Scientist: How does a nanobody grip an acidic protein surface? Carboxylates need polar partners to replace the water they lose, while hydrophobic side chains among them need covering. Here the target is a phage protein, and both chains are numbered sequentially, without an antibody numbering scheme.

Target: MKINTTIKIQGQEFTGIVTIDSYNIDEEYMEDFLAGEEEGIDEIRSWVDHKMGDISKVKASYKNGSLVATYSVGRGLKAEIELDYSSMATSEDMEDLDKESIEDMANELILATLEITKVEAA

Starting nanobody: QVQLVESGGGLVQPGGSLRLSCAASGFTFSDYLMNWYRQVPGQGLEWVTSILVEGLTLYADSVKGRFTVSRDNPKSTVSLQMNSLKPEDTGVYYCMARHKKYVGDKHWGQGTQVTVSS

Colleague: The structures are computed, and every effect on binding is a model's judgment of the interface, not a measurement. The starting nanobody has no reliable placement on the target. It is our reference until a design improves on it and takes over that role.

Scientist: What do L52I and Y59S in the binder's CDR2 do, together with K101I in CDR3?

Colleague: That design is predicted to bind worse. Neither it nor the reference docks convincingly, so contacts cannot say why.

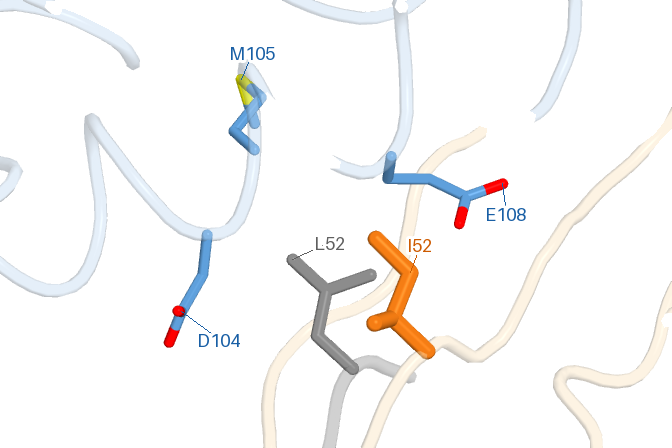
Binder change L52I near target D104, M105 and E108, with the old side chain gray, the new one orange and target residues blue. Dashes in these pictures mark polar contacts in a single prediction; the text counts only contacts that most of the models share.

Scientist: And L56I in CDR2 with Y102R in CDR3?

Colleague: Predicted affinity falls. Adding positive charge against an acidic target sounds reasonable, but the placement stays uncertain.

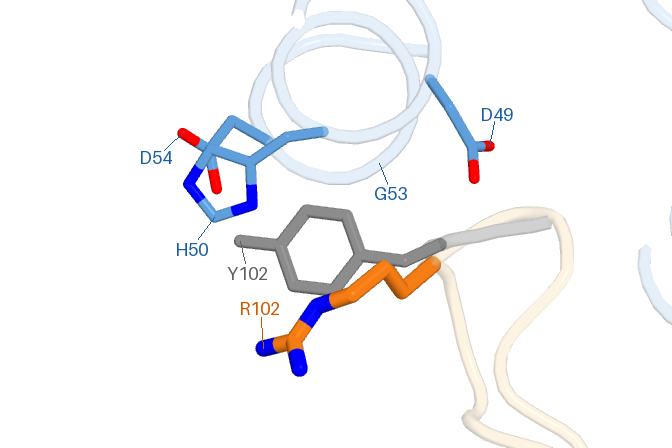
Y102R near target D49, H50, G53 and D54.

Scientist: What about N35F in CDR1, with L52V and Y102N?

Colleague: It is expected to be a weaker binder. One aromatic ring arrives and another leaves, with no dependable pose to interpret.

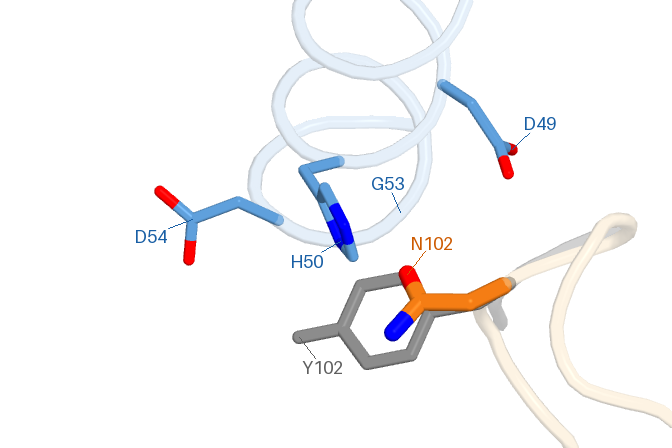
Y102N near target D49, H50, G53 and D54.

Scientist: Y59W with K101G?

Colleague: The modelled interaction gets weaker. A larger ring and a more flexible CDR3 leave the docking unresolved.

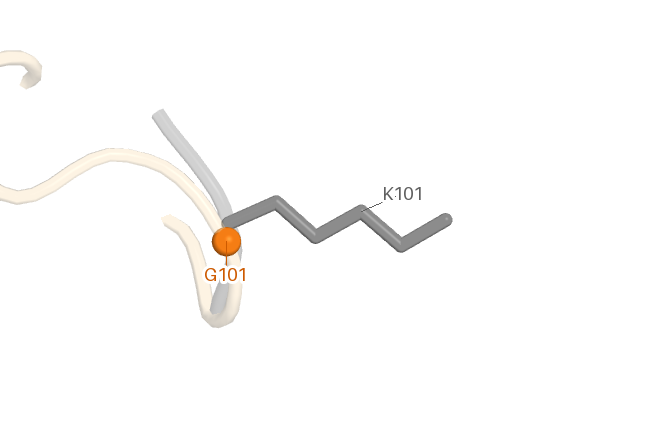
K101G, with the old binder laid onto the new pose and no target residue close enough to draw.

Scientist: Suppose we combine L33R in CDR1, L52E and R98K in CDR3.

Colleague: That is predicted to bind more weakly, again without trustworthy contacts. The starting sequence remains the reference.

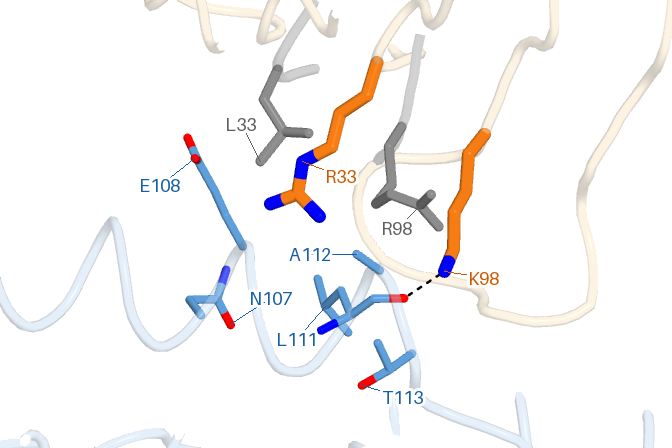
R98K and L33R near target N107, E108, L111 and A112.

Scientist: What about L33Y with V103I in CDR3?

Colleague: This is predicted to bind far better and becomes the reference. A well-defined pose appears. Binder Y33 hydrogen-bonds to target D104 and N107 and rests against D104 and E108, while binder I103 packs against target D49, L114 and I116. Tyrosine offers a hydroxyl that leucine lacks, and isoleucine has more nonpolar surface than valine. Both plausibly help, but their shares cannot be separated.

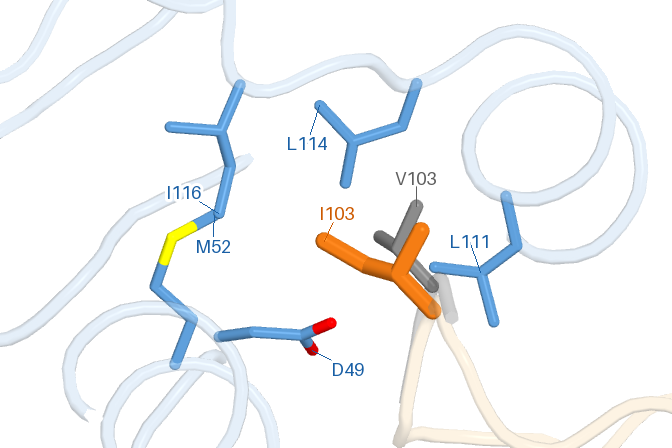
V103I near target D49, M52, L111, L114 and I116.

Scientist: From there, S50G in CDR2 with R98S?

Colleague: Predicted affinity falls sharply. Binder R98 forms a salt bridge with target E108 and lies against L111 and A112, whereas serine only grazes E108. G50 loses serine's faint contacts, and binder V53 loses its backbone hydrogen bond to target D104. New bonds from binder N35 to target E108 and binder K106 to the L111 backbone apparently cannot compensate.

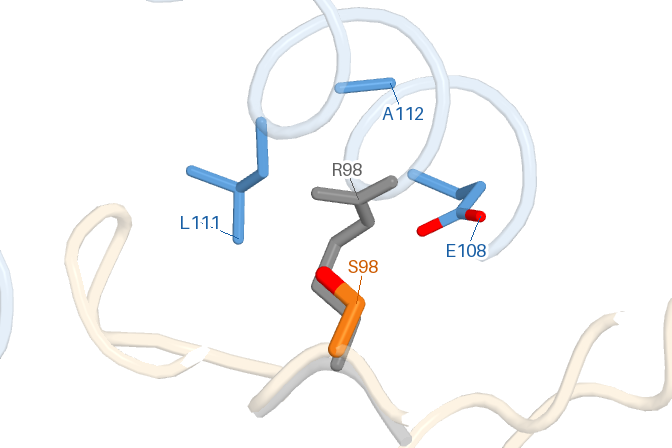
R98S near target E108, L111 and A112.

Scientist: And E54S in CDR2 with R98L?

Colleague: The modelled interaction gets stronger, so both changes join the reference. Binder E54 sits near the like charge of target E100. Serine removes that repulsion and adds a hydrogen bond to D104. L98 gives up the salt bridge but still covers target L111 and A112, suggesting that packing matters more there than charge. Binder N35 also bonds to target E108, and the I103 backbone to target D49.

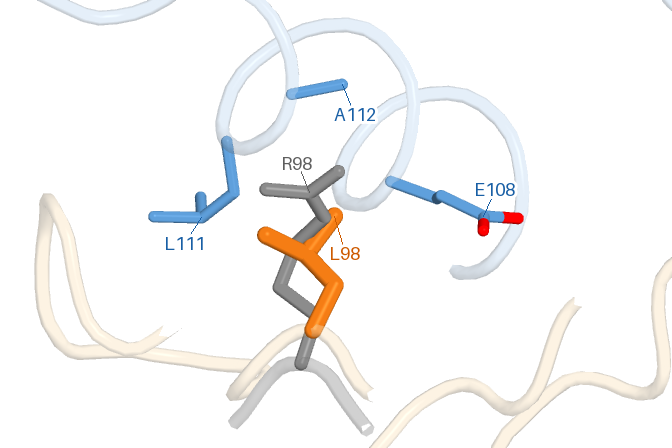
R98L near target E108, L111 and A112.

Scientist: What happens with S54G and I103L?

Colleague: It is predicted to bind worse. Glycine keeps the backbone bond to target D104 but loses serine's side-chain bond and packing. Leucine still reaches target L114 and I116, yet loses contact with M52 and the backbone bond to D49. Either change could be responsible.

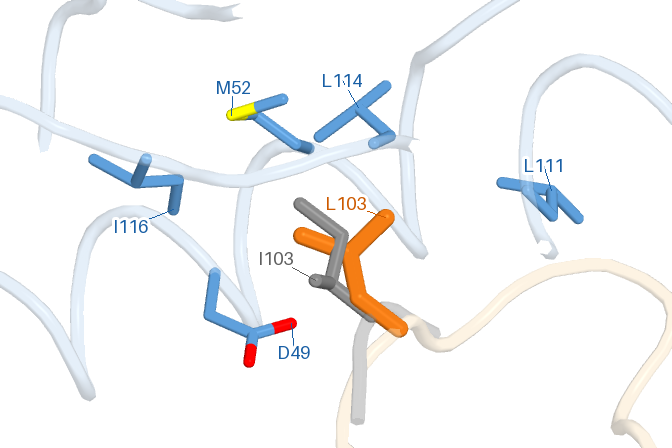
I103L near target D49, M52, L111, L114 and I116.

Scientist: Y33R with I103P?

Colleague: That is expected to be a much weaker binder, and the pose becomes unreliable. Arginine may not reproduce the ring's fit against target D104, N107 and E108, and proline has no backbone NH to offer D49.

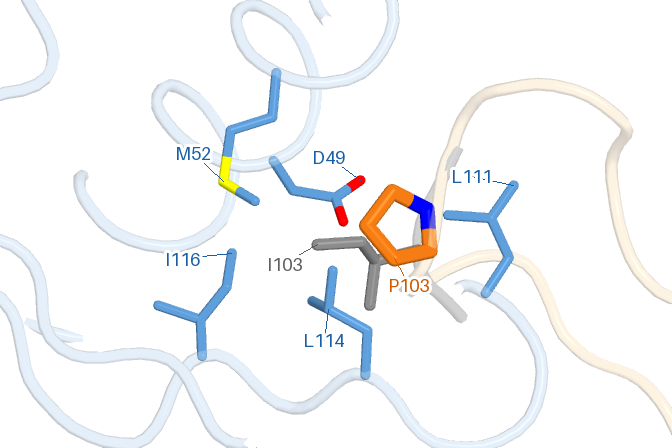
I103P near target D49, M52, L111, L114 and I116.

Scientist: How about Y33P, L56M and I103V?

Colleague: Predicted affinity drops steeply, with no credible docking. Proline cannot supply tyrosine's hydrogen bonds, and valine shortens the side chain reaching target L114 and I116. Whether methionine could replace leucine against target L97 stays unknown.

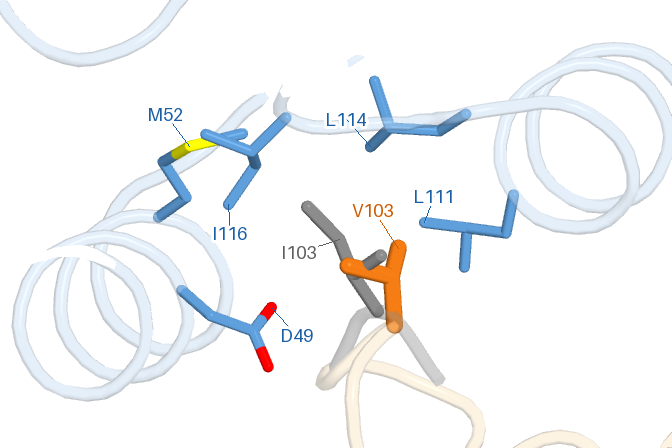
I103V near target D49, M52, L111, L114 and I116.

Scientist: Y33L with Y102R?

Colleague: This is predicted to bind far more weakly, and its placement is uncertain even with I103 present. Besides Y33, it gives up binder Y102, which lies against target H50 and G53 and hydrogen-bonds to D54. Either tyrosine, or both, may hold the pose.

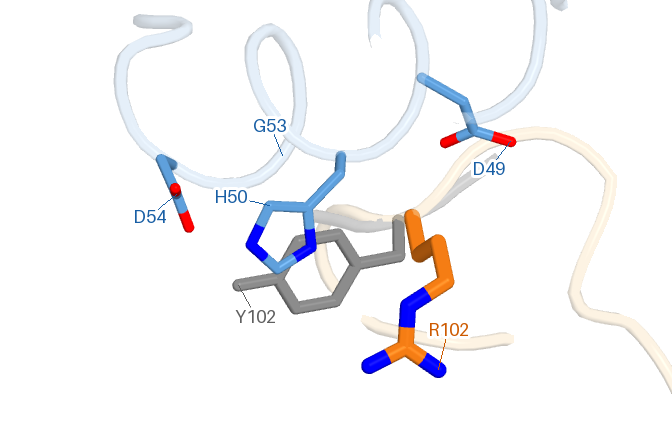
Y102R near target D49, H50, G53 and D54.

Scientist: Within CDR2, what do S50N, L52G and L56E do?

Colleague: The modelled interaction gets weaker. Binder N50 gains a hydrogen bond to target E108 and contact with M88. However, G52 surrenders most of leucine's packing on target D104 and M105, and E56 trades contact with L97 for a negative charge near D104. Those costs probably outweigh the new bond.

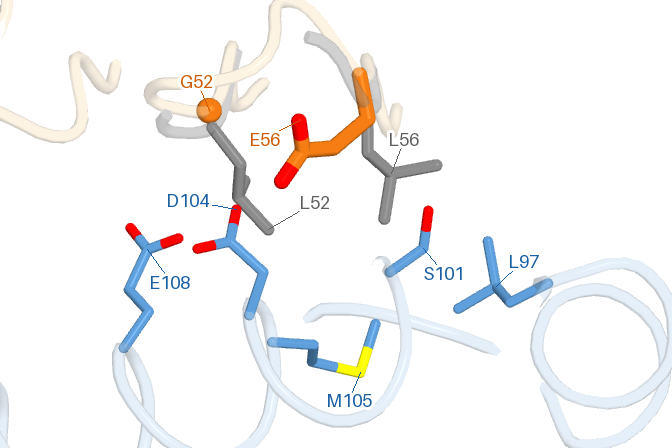
L56E and L52G near target L97, S101, D104, M105 and E108.

Scientist: And S54R, L56P and L58F in that loop?

Colleague: It is expected to be a weaker binder. Binder F58 adds target A89 and L97 to leucine's contacts with M88 and M105, but P56 only brushes L97 and S101. R54 lies against target E100 and D104 without a salt bridge, and serine's side-chain bond is gone. Extra bulk seems a poor substitute for fit.

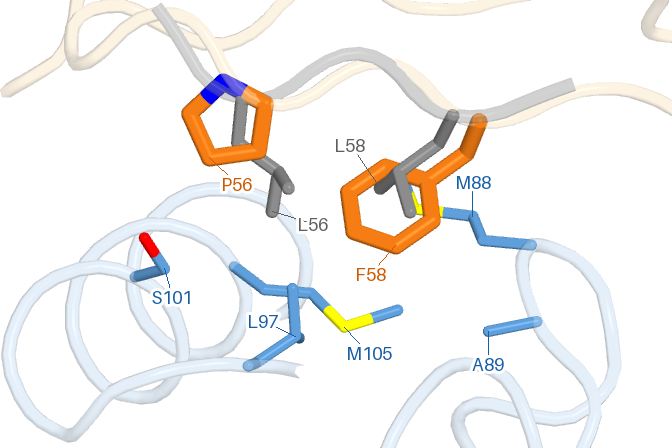
L58F and L56P near target M88, A89, L97, S101 and M105.

Scientist: S50L with L98P and K101D?

Colleague: That is predicted to bind much worse, with no dependable pose. Proline may distort CDR3 where leucine covers target L111 and A112. Aspartate replaces a lysine resting on target G53, perhaps bringing repulsion from nearby acids.

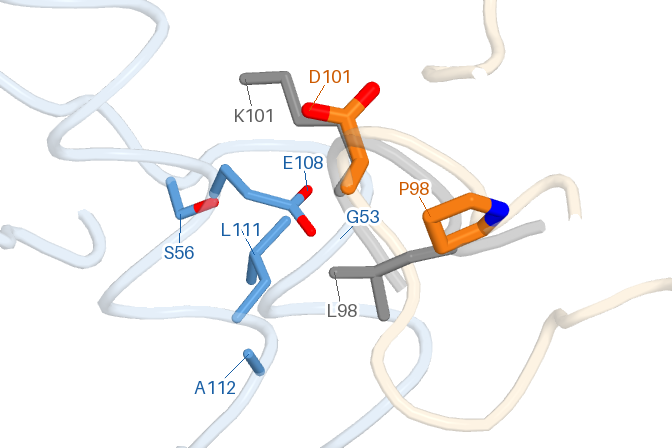
K101D and L98P near target G53, S56, E108, L111 and A112.

Scientist: What about S50N with K100R and D105P in CDR3?

Colleague: This is predicted to bind more tightly and becomes the reference. Binder N50 hydrogen-bonds to target E108, which serine hardly reaches. R100 keeps lysine's backbone bond to target N107. Neither residue at binder position 105 makes lasting contact, though proline removes a negative charge and may stiffen the loop. Binder K106 gains packing on target A112, while binder L58 leaves M88. No single change can claim the credit.

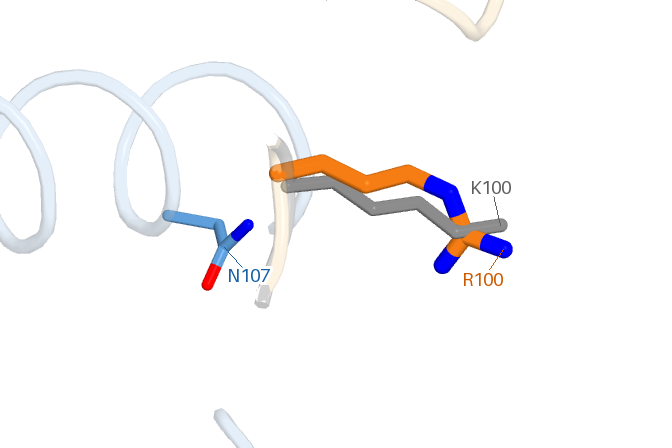
K100R near target N107.

Scientist: Then N50R with R100N?

Colleague: Predicted affinity falls a long way. Binder R50 gains a salt bridge with target E108 and packs on M88, and N100 keeps the backbone bond to N107. Binder L52 loses contact with target E108, and S54 with E100. Arginine might crowd its neighbours, but the contacts do not fully explain so large a drop.

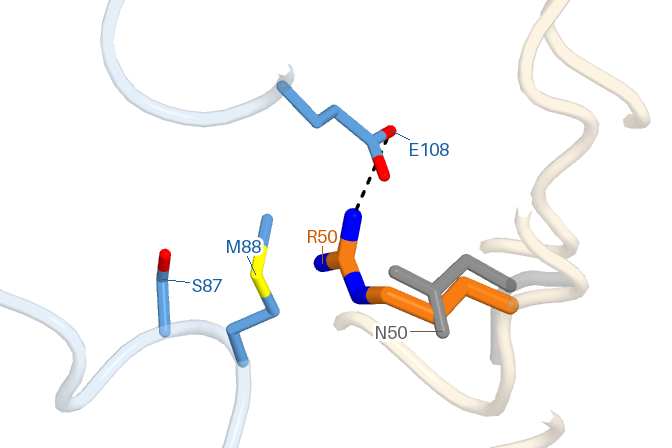
N50R near target S87, M88 and E108.

Scientist: Y33L, L56I and L98R?

Colleague: The modelled interaction gets much weaker, and the docking is no longer reliable. Isoleucine reshapes the side chain facing target L97 and S101. Since binder R98 belongs to an earlier well-defined pose, losing Y33's bonds to target D104 and N107 is the likelier culprit.

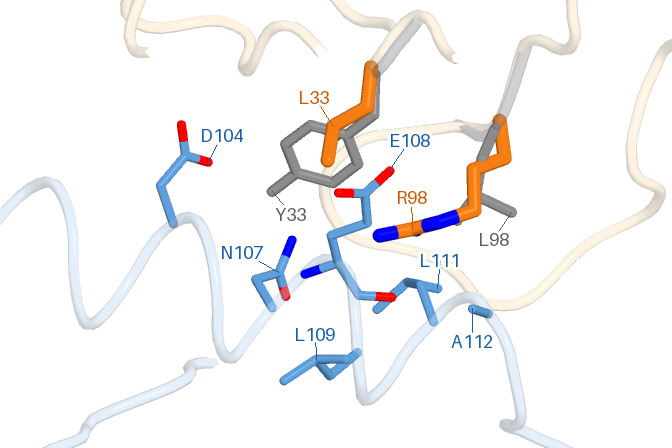
L98R and Y33L, with the variant laid onto the earlier design's pose, near target D104, N107, E108, L111 and A112.

Scientist: And L58Y, Y59M and I103L?

Colleague: It is predicted to bind far worse. Binder Y58 adds contact with target L97, and M59 skims M88 as tyrosine does. L103 loses target E115 and the backbone bond to D49. Although binder Y102 gains packing on target D54, Y33 loses its N107 packing and its bond to the D104 backbone, and L52 leaves M105. Modest changes seem to unsettle several loops.

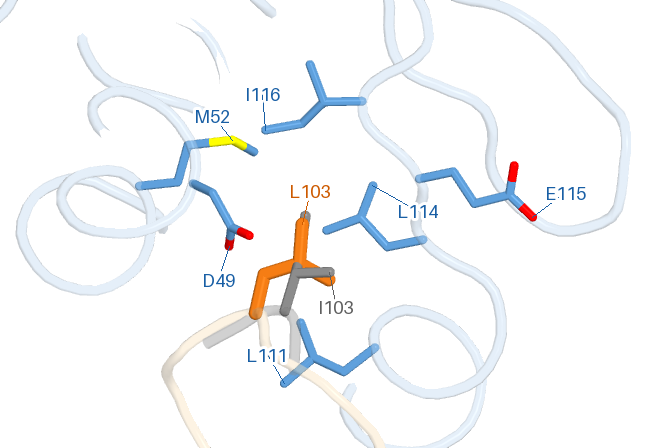
I103L near target D49, M52, L111, L114, E115 and I116.

Scientist: Which design is best overall?

Colleague: The one carrying L33Y, S50N, E54S, R98L, K100R, V103I and D105P. It has a confidently modelled interface and is predicted to bind far better than the start.

Final nanobody: QVQLVESGGGLVQPGGSLRLSCAASGFTFSDYYMNWYRQVPGQGLEWVTNILVSGLTLYADSVKGRFTVSRDNPKSTVSLQMNSLKPEDTGVYYCMALHRKYIGPKHWGQGTQVTVSS

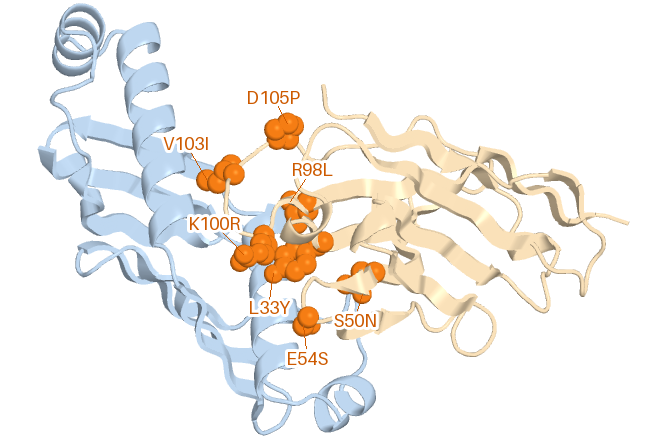
The whole final complex, with the target pale blue, the binder pale orange and side chains that differ from the start as orange spheres.

Scientist: So what does this target want from a binder?

Colleague: The predictions favor compact polar partners for its acidic helix, surrounded by well-fitted hydrophobic groups, though every change here comes bundled with others. Binder Y33 supplies a ring and hydroxyl for target D104 and N107, S54 bonds to D104, and N35 and N50 bond to E108. In CDR3, Y102 meets target H50 and D54, I103 fits against L114 and I116, and L98 covers L111 and A112. Leucines at binder positions 52, 56 and 58 cover target M105 and L97.

The predictions disfavor replacing either of those tyrosines, swapping I103 even for leucine, trimming the packing leucines, or placing acids near target E100 and D104. Nor is adding arginine enough: on this acidic surface, shape and hydrogen bonds appear to count for more than another salt bridge.